Biochemist: The target is the transcription regulator TrmB N-terminal domain-containing protein from Collinsella: MALPLMKSDIGLTDDQQRVYDLLNAVRPMAVGEILKEVDFSRSKLTKILQQLVSLGVVETSGVARGTKYRRLA

The starting nanobody, numbered sequentially along its chain, is: QVQLVESGGGLVQAGASLRLSCAASGSLSTVRILVEGWYRQAPGKQRELVAAITVGDGSINYADSVKGRFTISRDRAKNMVYLQMNSLKPEDTAVYYCNFRFERRGRIFLSWGQGTQVTVSS

This is the structural model for those sequences.
């Protein structure tokens, strides 16, 4: 018999949750601003932010050199 | 766990209407639902938001490409979320997924359905 695929809920990782909690729901935040609140490299933080955008829980705004991130809901 | 099952997809001609349904079940009483929504993914494209309801204030967000044609709604008593799709275009062809975002013990979770195919022929 085929094992059922566990369609478990997908939880944010600990790092994703940390970044999600730091983001403002109203005012978009620049990467440099977020970086002050975590002990991540800039490349790790950018990767986490892109993951959160891909998951639909964070949105981007701003011009090409000044991408900012806002937590949805 | 929160389980989502979509239904109502199919093959239709341009200009037709379809209504998608999402039945939610499982451990609904142990979570706080934050957002209920529909996403879609066409072949070779990234998954995109179609419509979402923020449960707390009832606000609704639509993708620009569907605004005025699609309507999201919910039936709280039946734990159902619907997507009424009018004036369908070939560009609406995609697999449509129901998605819930919820909180459990302070942590954010996402639950996805398996999807329902919508194909719009010209």
């Amino acid at each position: 018999m085929a094992l059922p695929l566990m369609k478990s809920d997908i939880g944010l990782t600990d790092d994703q949750q940390r970044v999600y909690d730091l983001l403002n729901a109203v005012r978009p935040m620049a990467v440099g601003e977020i970086l002050k609140e975590v002990d991540f490299s800039r490349s790790k933080l950018t990767k986490i932010l892109q993951q959160l955008v891909s998951l639909g829980v964070v949105e981007t705004s701003g011009v090409a050199r000044g991408t900012k991130y806002r937590r949805l809901a | 766990q929160v389980q989502l099952v979509e239904s109502g997809g199919g093959l239709v001609q341009a200009g037709a209407s379809l209504r998608l349904s999402c039945a939610a079940s499982g451990s609904l009483s142990t979570v706080r639902i934050l957002v209920e929504g529909w996403y879609r993914q066409a072949p070779g494209k990234q998954r995109e938001l179609v419509a979402a309801i923020t449960v707390g204030d009832g606000s609704i967000n639509y993708a620009d490409s569907v605004k005025g044609r699609f309507t999201i709604s919910r039936d709280r008593a039946k734990n159902m979320v619907y997507l009424q799709m009018n004036s369908l275009k070939p560009e609406d062809t995609a697999v449509y997924y129901c998605n819930f975002r919820f909180e459990r013990r302070g942590r954010i979770f996402l639950s996805w359905g398996q999807g329902t195919q919508v194909t719009v022929s010209s």

Structural biologist: Every structure and outcome here is a computed prediction, with no laboratory measurement behind it.

Biochemist: Is the R101->I mutant, in the binder's CDR3, predicted to be better, worse or tied?

Structural biologist: Far better, and it becomes the running best. Arginine lies against target V57 and L72 and hydrogen-bonds to the L72 backbone. Isoleucine gives up that bond and meets target G56 and V57, while binder L34 reaches target A73. This largely nonpolar patch probably prefers a compact hydrophobic group to a long, charged one.

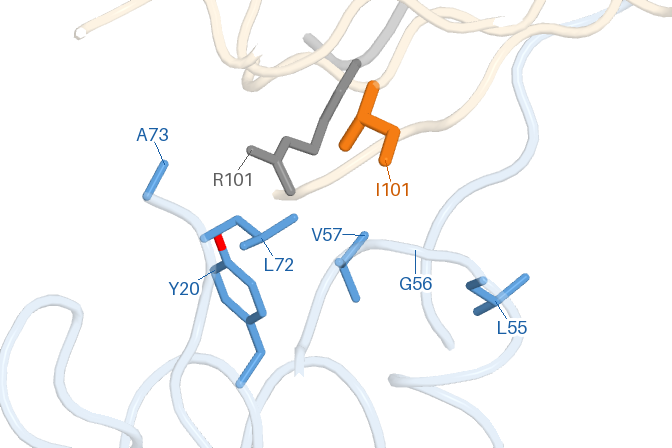
R101->I, with the old side chain gray, the new one orange, and target residues including G56, V57 and L72 blue. These views use one predicted model apiece and draw its polar contacts as dashes; the discussion ignores those that don't recur across predictions.

Biochemist: What does F109->Y/L110->V in CDR3 do to the modelled interaction?

Structural biologist: It tightens it in the model, so both replacements carry forward. Y109 keeps phenylalanine's contacts with target I10 and G11 but loses D9. V110 retains the backbone hydrogen bond to target I10 and the contact with L55, and adds V57. Binder V35, Y39 and I101 also gain contacts. Valine may fit this hydrophobic spot better, but neither replacement can take the credit alone.

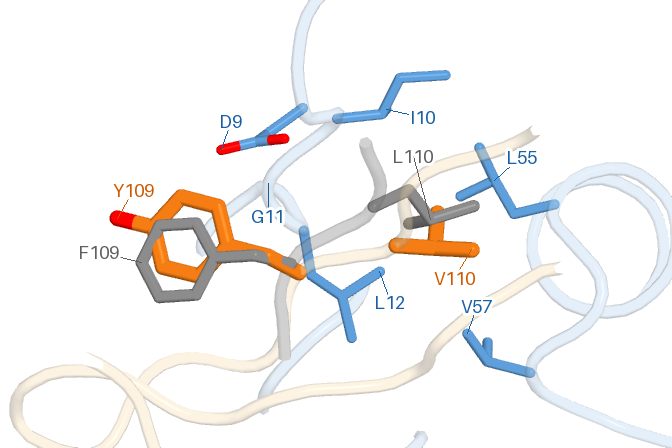
F109->Y/L110->V beside target D9, I10, G11, L55 and V57.

Biochemist: Does F102->A in CDR3 raise, lower or preserve predicted binding?

Structural biologist: It lowers predicted binding sharply. The phenylalanine ring rests against target D9, whereas alanine makes no lasting contact. Binder S111 gains a hydrogen bond to D9, but I108 stops pressing against target Q17. The ring may both cover the target and brace the loop.

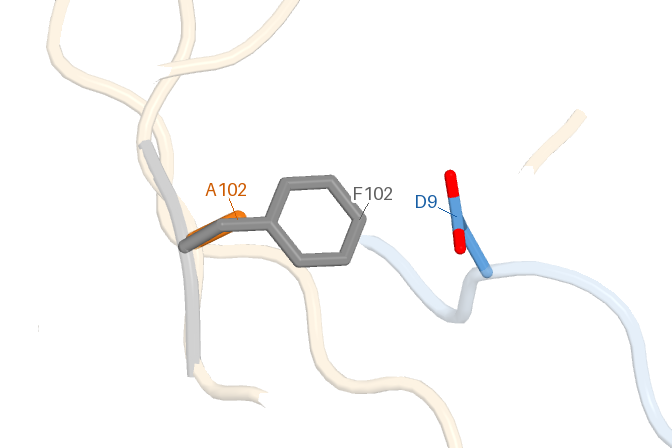
F102->A beside target D9.

Biochemist: Which way does the expected affinity move with I101->V/V110->S?

Structural biologist: Downward, by the prediction. The shorter V101 keeps target V57 but loses L72. S110 adds a hydrogen bond to the target L55 backbone but loses V57, and binder W112 loses its own bond to L55. New hydrogen bonds from binder R47 and T54 apparently cannot make up for the thinner hydrophobic contact.

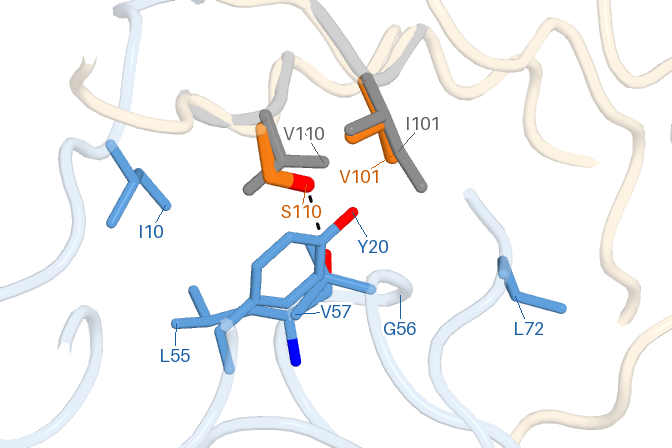
I101->V/V110->S with target I10, L55, V57 and L72.

Biochemist: In the model, does I108->V/V110->I in CDR3 tighten or loosen the complex?

Structural biologist: It loosens the modelled complex greatly. Both positions keep their backbone pairing with target L12 and I10, but V108 no longer leans on target Q17. I110 touches the same residues as valine, while binder V35 loses target L72 and A73, and binder Y39 its bond to G56. Extra bulk at 110 might displace these neighbours, though the two replacements' effects are not separated.

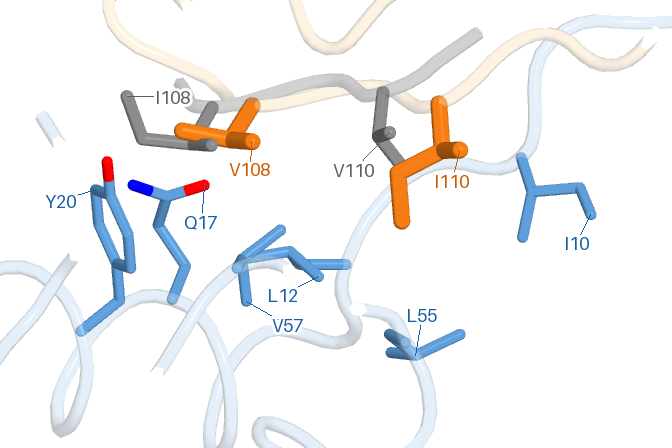
I108->V/V110->I with target I10, L12, Q17, Y20, L55 and V57.

Biochemist: How does the prediction rate L34->I in CDR1: better, worse or a tie?

Structural biologist: Worse. Leucine sits against target A73, which isoleucine only grazes. The two are the same size, so side-chain shape probably matters here.

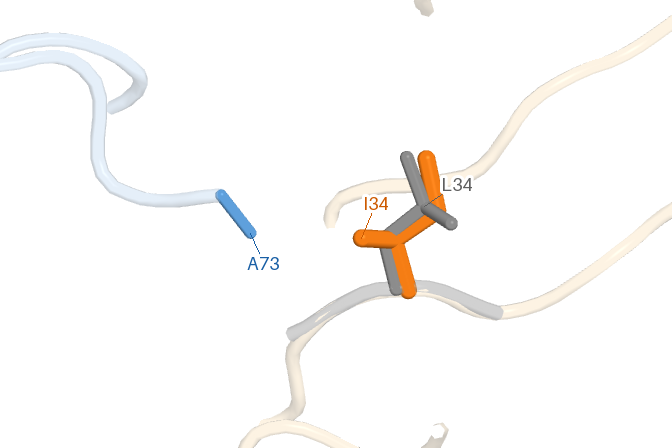
L34->I beside target A73.

Biochemist: What is L34->W/Y109->V expected to do to the interaction?

Structural biologist: It is predicted to loosen it severely. In the running best, L34 touches target A73, and Y109 touches target I10 and G11. The mutant cannot be placed reliably on the target, so there are no new contacts to explain the result or single out either replacement.

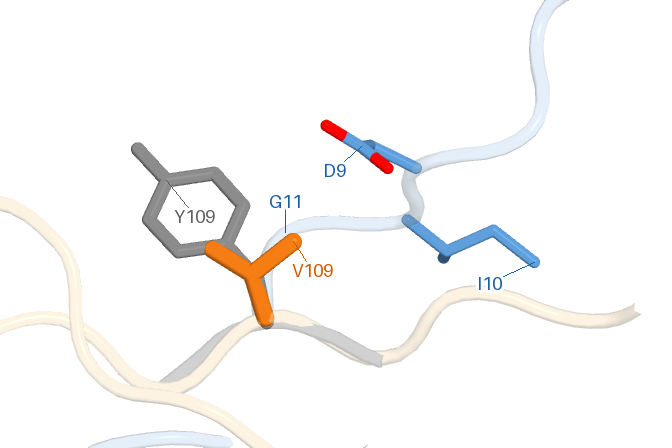
Y109->V with target D9, I10 and G11.

Biochemist: Is computed binding raised, lowered or preserved by T54->D in CDR2?

Structural biologist: Computed binding is roughly preserved, and the running best keeps threonine. T54 only brushes target L72, and aspartate only brushes L72 and A73. The position seems too peripheral for the added charge to matter much.

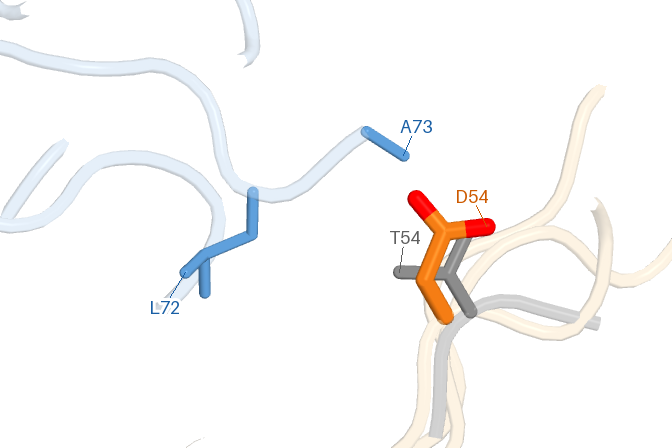
T54->D near target L72 and A73.

Biochemist: Where does predicted affinity go with T54->N/F102->T?

Structural biologist: Steeply downward in the model. N54 skims target L72 much as threonine does, while T102 keeps just a trace of the ring's contact with target D9. Binder I108 also eases off target Q17, and W112 loses its bond to target L55. The missing ring is the likelier cause, given the result with alanine.

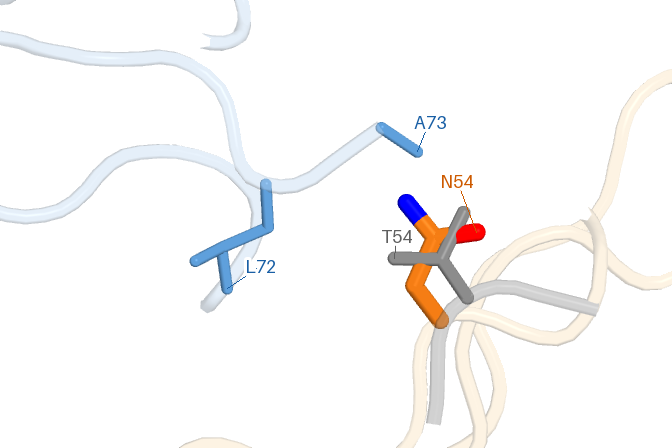
T54->N near target L72 and A73.

Biochemist: Does V110->T tighten or loosen the modelled complex?

Structural biologist: It is predicted to loosen it. Threonine has nearly valine's shape, with a hydroxyl in place of a methyl. It keeps the backbone pairing with target I10, touches I10 and L55, and hydrogen-bonds to the L55 backbone, but loses V57. That suggests nonpolar contact is worth more here than an extra hydrogen bond.

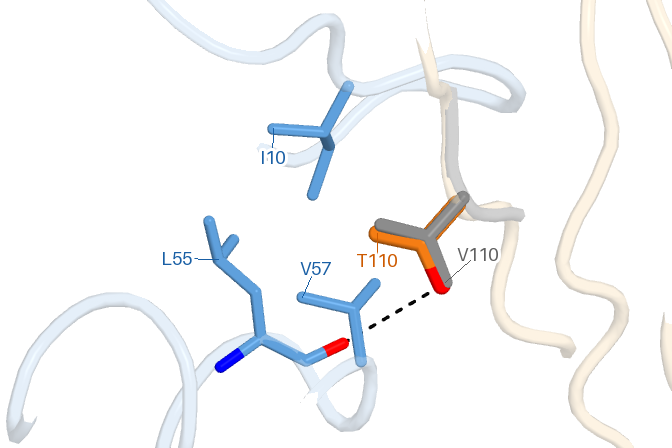
V110->T with target I10, L55 and V57.

Biochemist: Better, worse or tied: what is the prediction for I101->V/F102->V?

Structural biologist: Far worse. V101 loses target L72, and V102 has no stable hold on target D9. Binder Y109 picks up D9, but V35, Y39 and I108 each lose a contact. Shrinking these adjacent side chains appears to disturb the interface beyond their own sites.

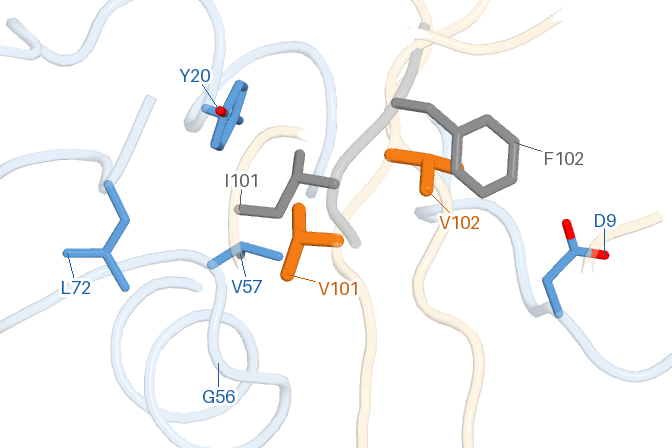
I101->V/F102->V with target D9, V57 and L72.

Biochemist: What does Y109->A do to the computed interaction?

Structural biologist: It tightens the computed interaction, and this mutant becomes the running best. Tyrosine lies along target I10 and G11, which alanine hardly reaches. Elsewhere, however, binder R104 forms a salt bridge with target D9, and framework R47 hydrogen-bonds to the backbones of target V53 and S54, although binder V35 loses target L72. Removing the ring may let the binder settle into these new contacts.

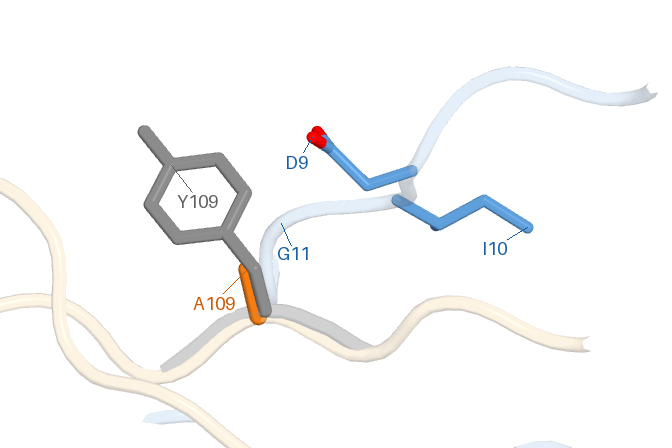
Y109->A beside target D9, I10 and G11.

Biochemist: On that background, does F102->T raise, lower or preserve expected binding?

Structural biologist: It lowers expected binding greatly. Threonine makes no persistent contact with target D9, and the salt bridge from binder R104 disappears too. Binder S111 switches to a hydrogen bond with D9, and G106 and R107 gain contacts with target Q17, without rescuing the mutant. This single replacement again points to a need for the ring.

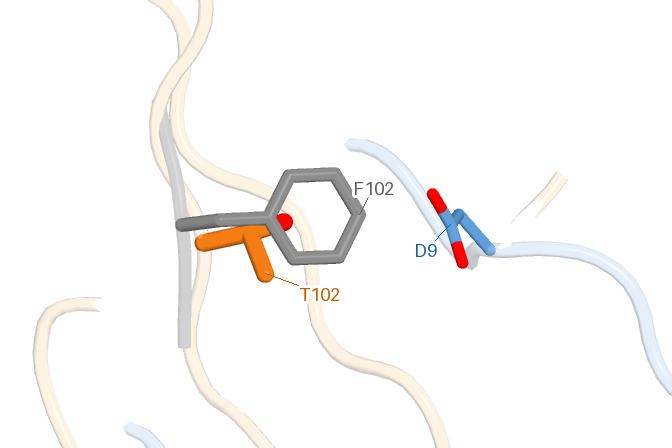
F102->T beside target D9.

Biochemist: In which direction does I108->A move the modelled affinity?

Structural biologist: Modelled affinity moves downward. Alanine keeps the backbone-mediated hydrogen bonds with target L12 and Q17 and still touches L12 and Y20, but no longer nestles against Q17. Isoleucine's larger nonpolar surface probably adds something the backbone alone cannot supply.

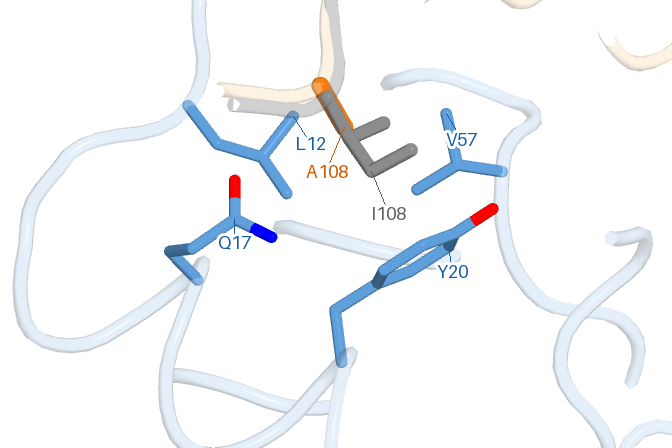
I108->A with target L12, Q17 and Y20.

Biochemist: In the model, is the complex tighter or looser with I101->V alone?

Structural biologist: The modelled complex is looser. Valine keeps target V57 but again falls short of L72. Binder V110 also loses target V57, and R47 its bond to target V53, although binder V35 regains L72. Isoleucine's additional carbon seems to help span the patch.

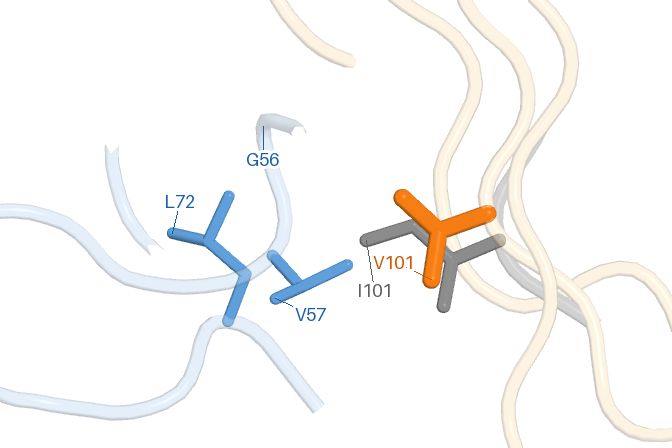
I101->V with target G56, V57 and L72.

Biochemist: Is V35->R/D57->E, in CDR1 and CDR2, predicted to be better, worse or a tie?

Structural biologist: Far worse. R35 trades valine's contact with target A73 for one with L72 and a salt bridge to E59. Meanwhile binder L34 loses target A73, and R47 loses its bonds to target V53 and S54. Binder position 57 has no settled contact in either form, so the bulky arginine is the likelier cause, though it is not isolated.

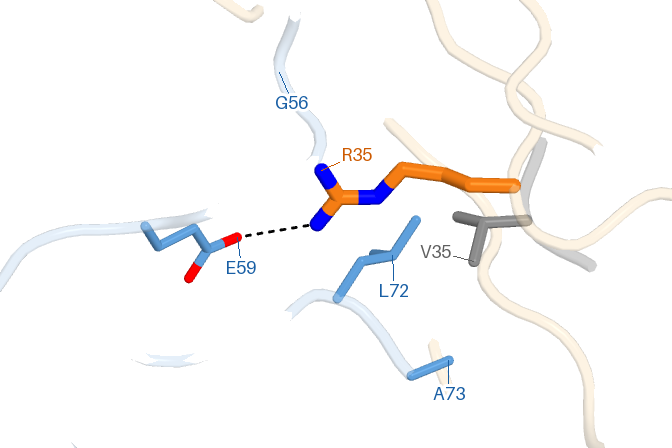
V35->R with target E59, L72 and A73.

Biochemist: Which design comes out best overall?

Structural biologist: The one carrying R101->I/F109->A/L110->V relative to the start. It has a confidently modelled interface and is predicted to bind far better than the starting nanobody: QVQLVESGGGLVQAGASLRLSCAASGSLSTVRILVEGWYRQAPGKQRELVAAITVGDGSINYADSVKGRFTISRDRAKNMVYLQMNSLKPEDTAVYYCNFIFERRGRIAVSWGQGTQVTVSS

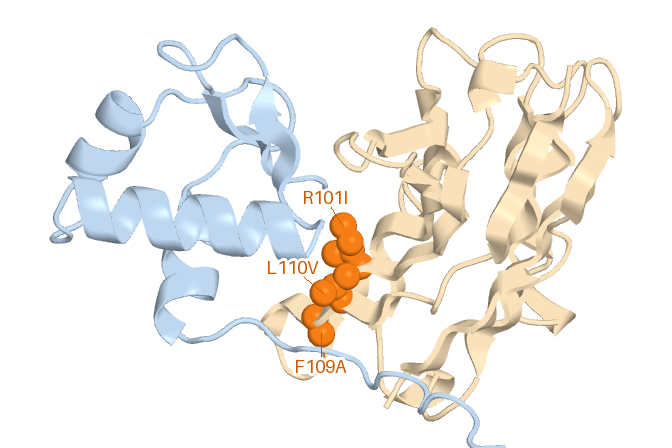
The final complex, with the target pale blue, the binder pale orange, and the side chains changed by R101->I/F109->A/L110->V as orange spheres.

Biochemist: What does this target want from a binder?

Structural biologist: The predictions favor a CDR3 that pairs its backbone at 108 and 110 with target L12 and I10, supported by well-fitted hydrophobic side chains. They favor isoleucine at 101 to span target V57 and L72, isoleucine at 108 against target L12, Q17 and Y20, and valine at 110 against target L55 and V57. Phenylalanine at 102, over target D9, stands out because every mutant lacking it fares far worse. At 109, small alanine is preferred to tyrosine.

Around that core, binder R104 and R107 form salt bridges with target D9 and D14, L34 and V35 meet target A73, and framework R47 and W112 hydrogen-bond to the target backbone from V53 to L55. The predictions argue against shrinking binder 101, 102 or 108, making 110 polar, or swapping leucine for isoleucine at 34, and more tentatively against added bulk at 34, 35 or 110. They do not favor a new hydrogen bond or salt bridge that costs the hydrophobic fit around 110 or 34.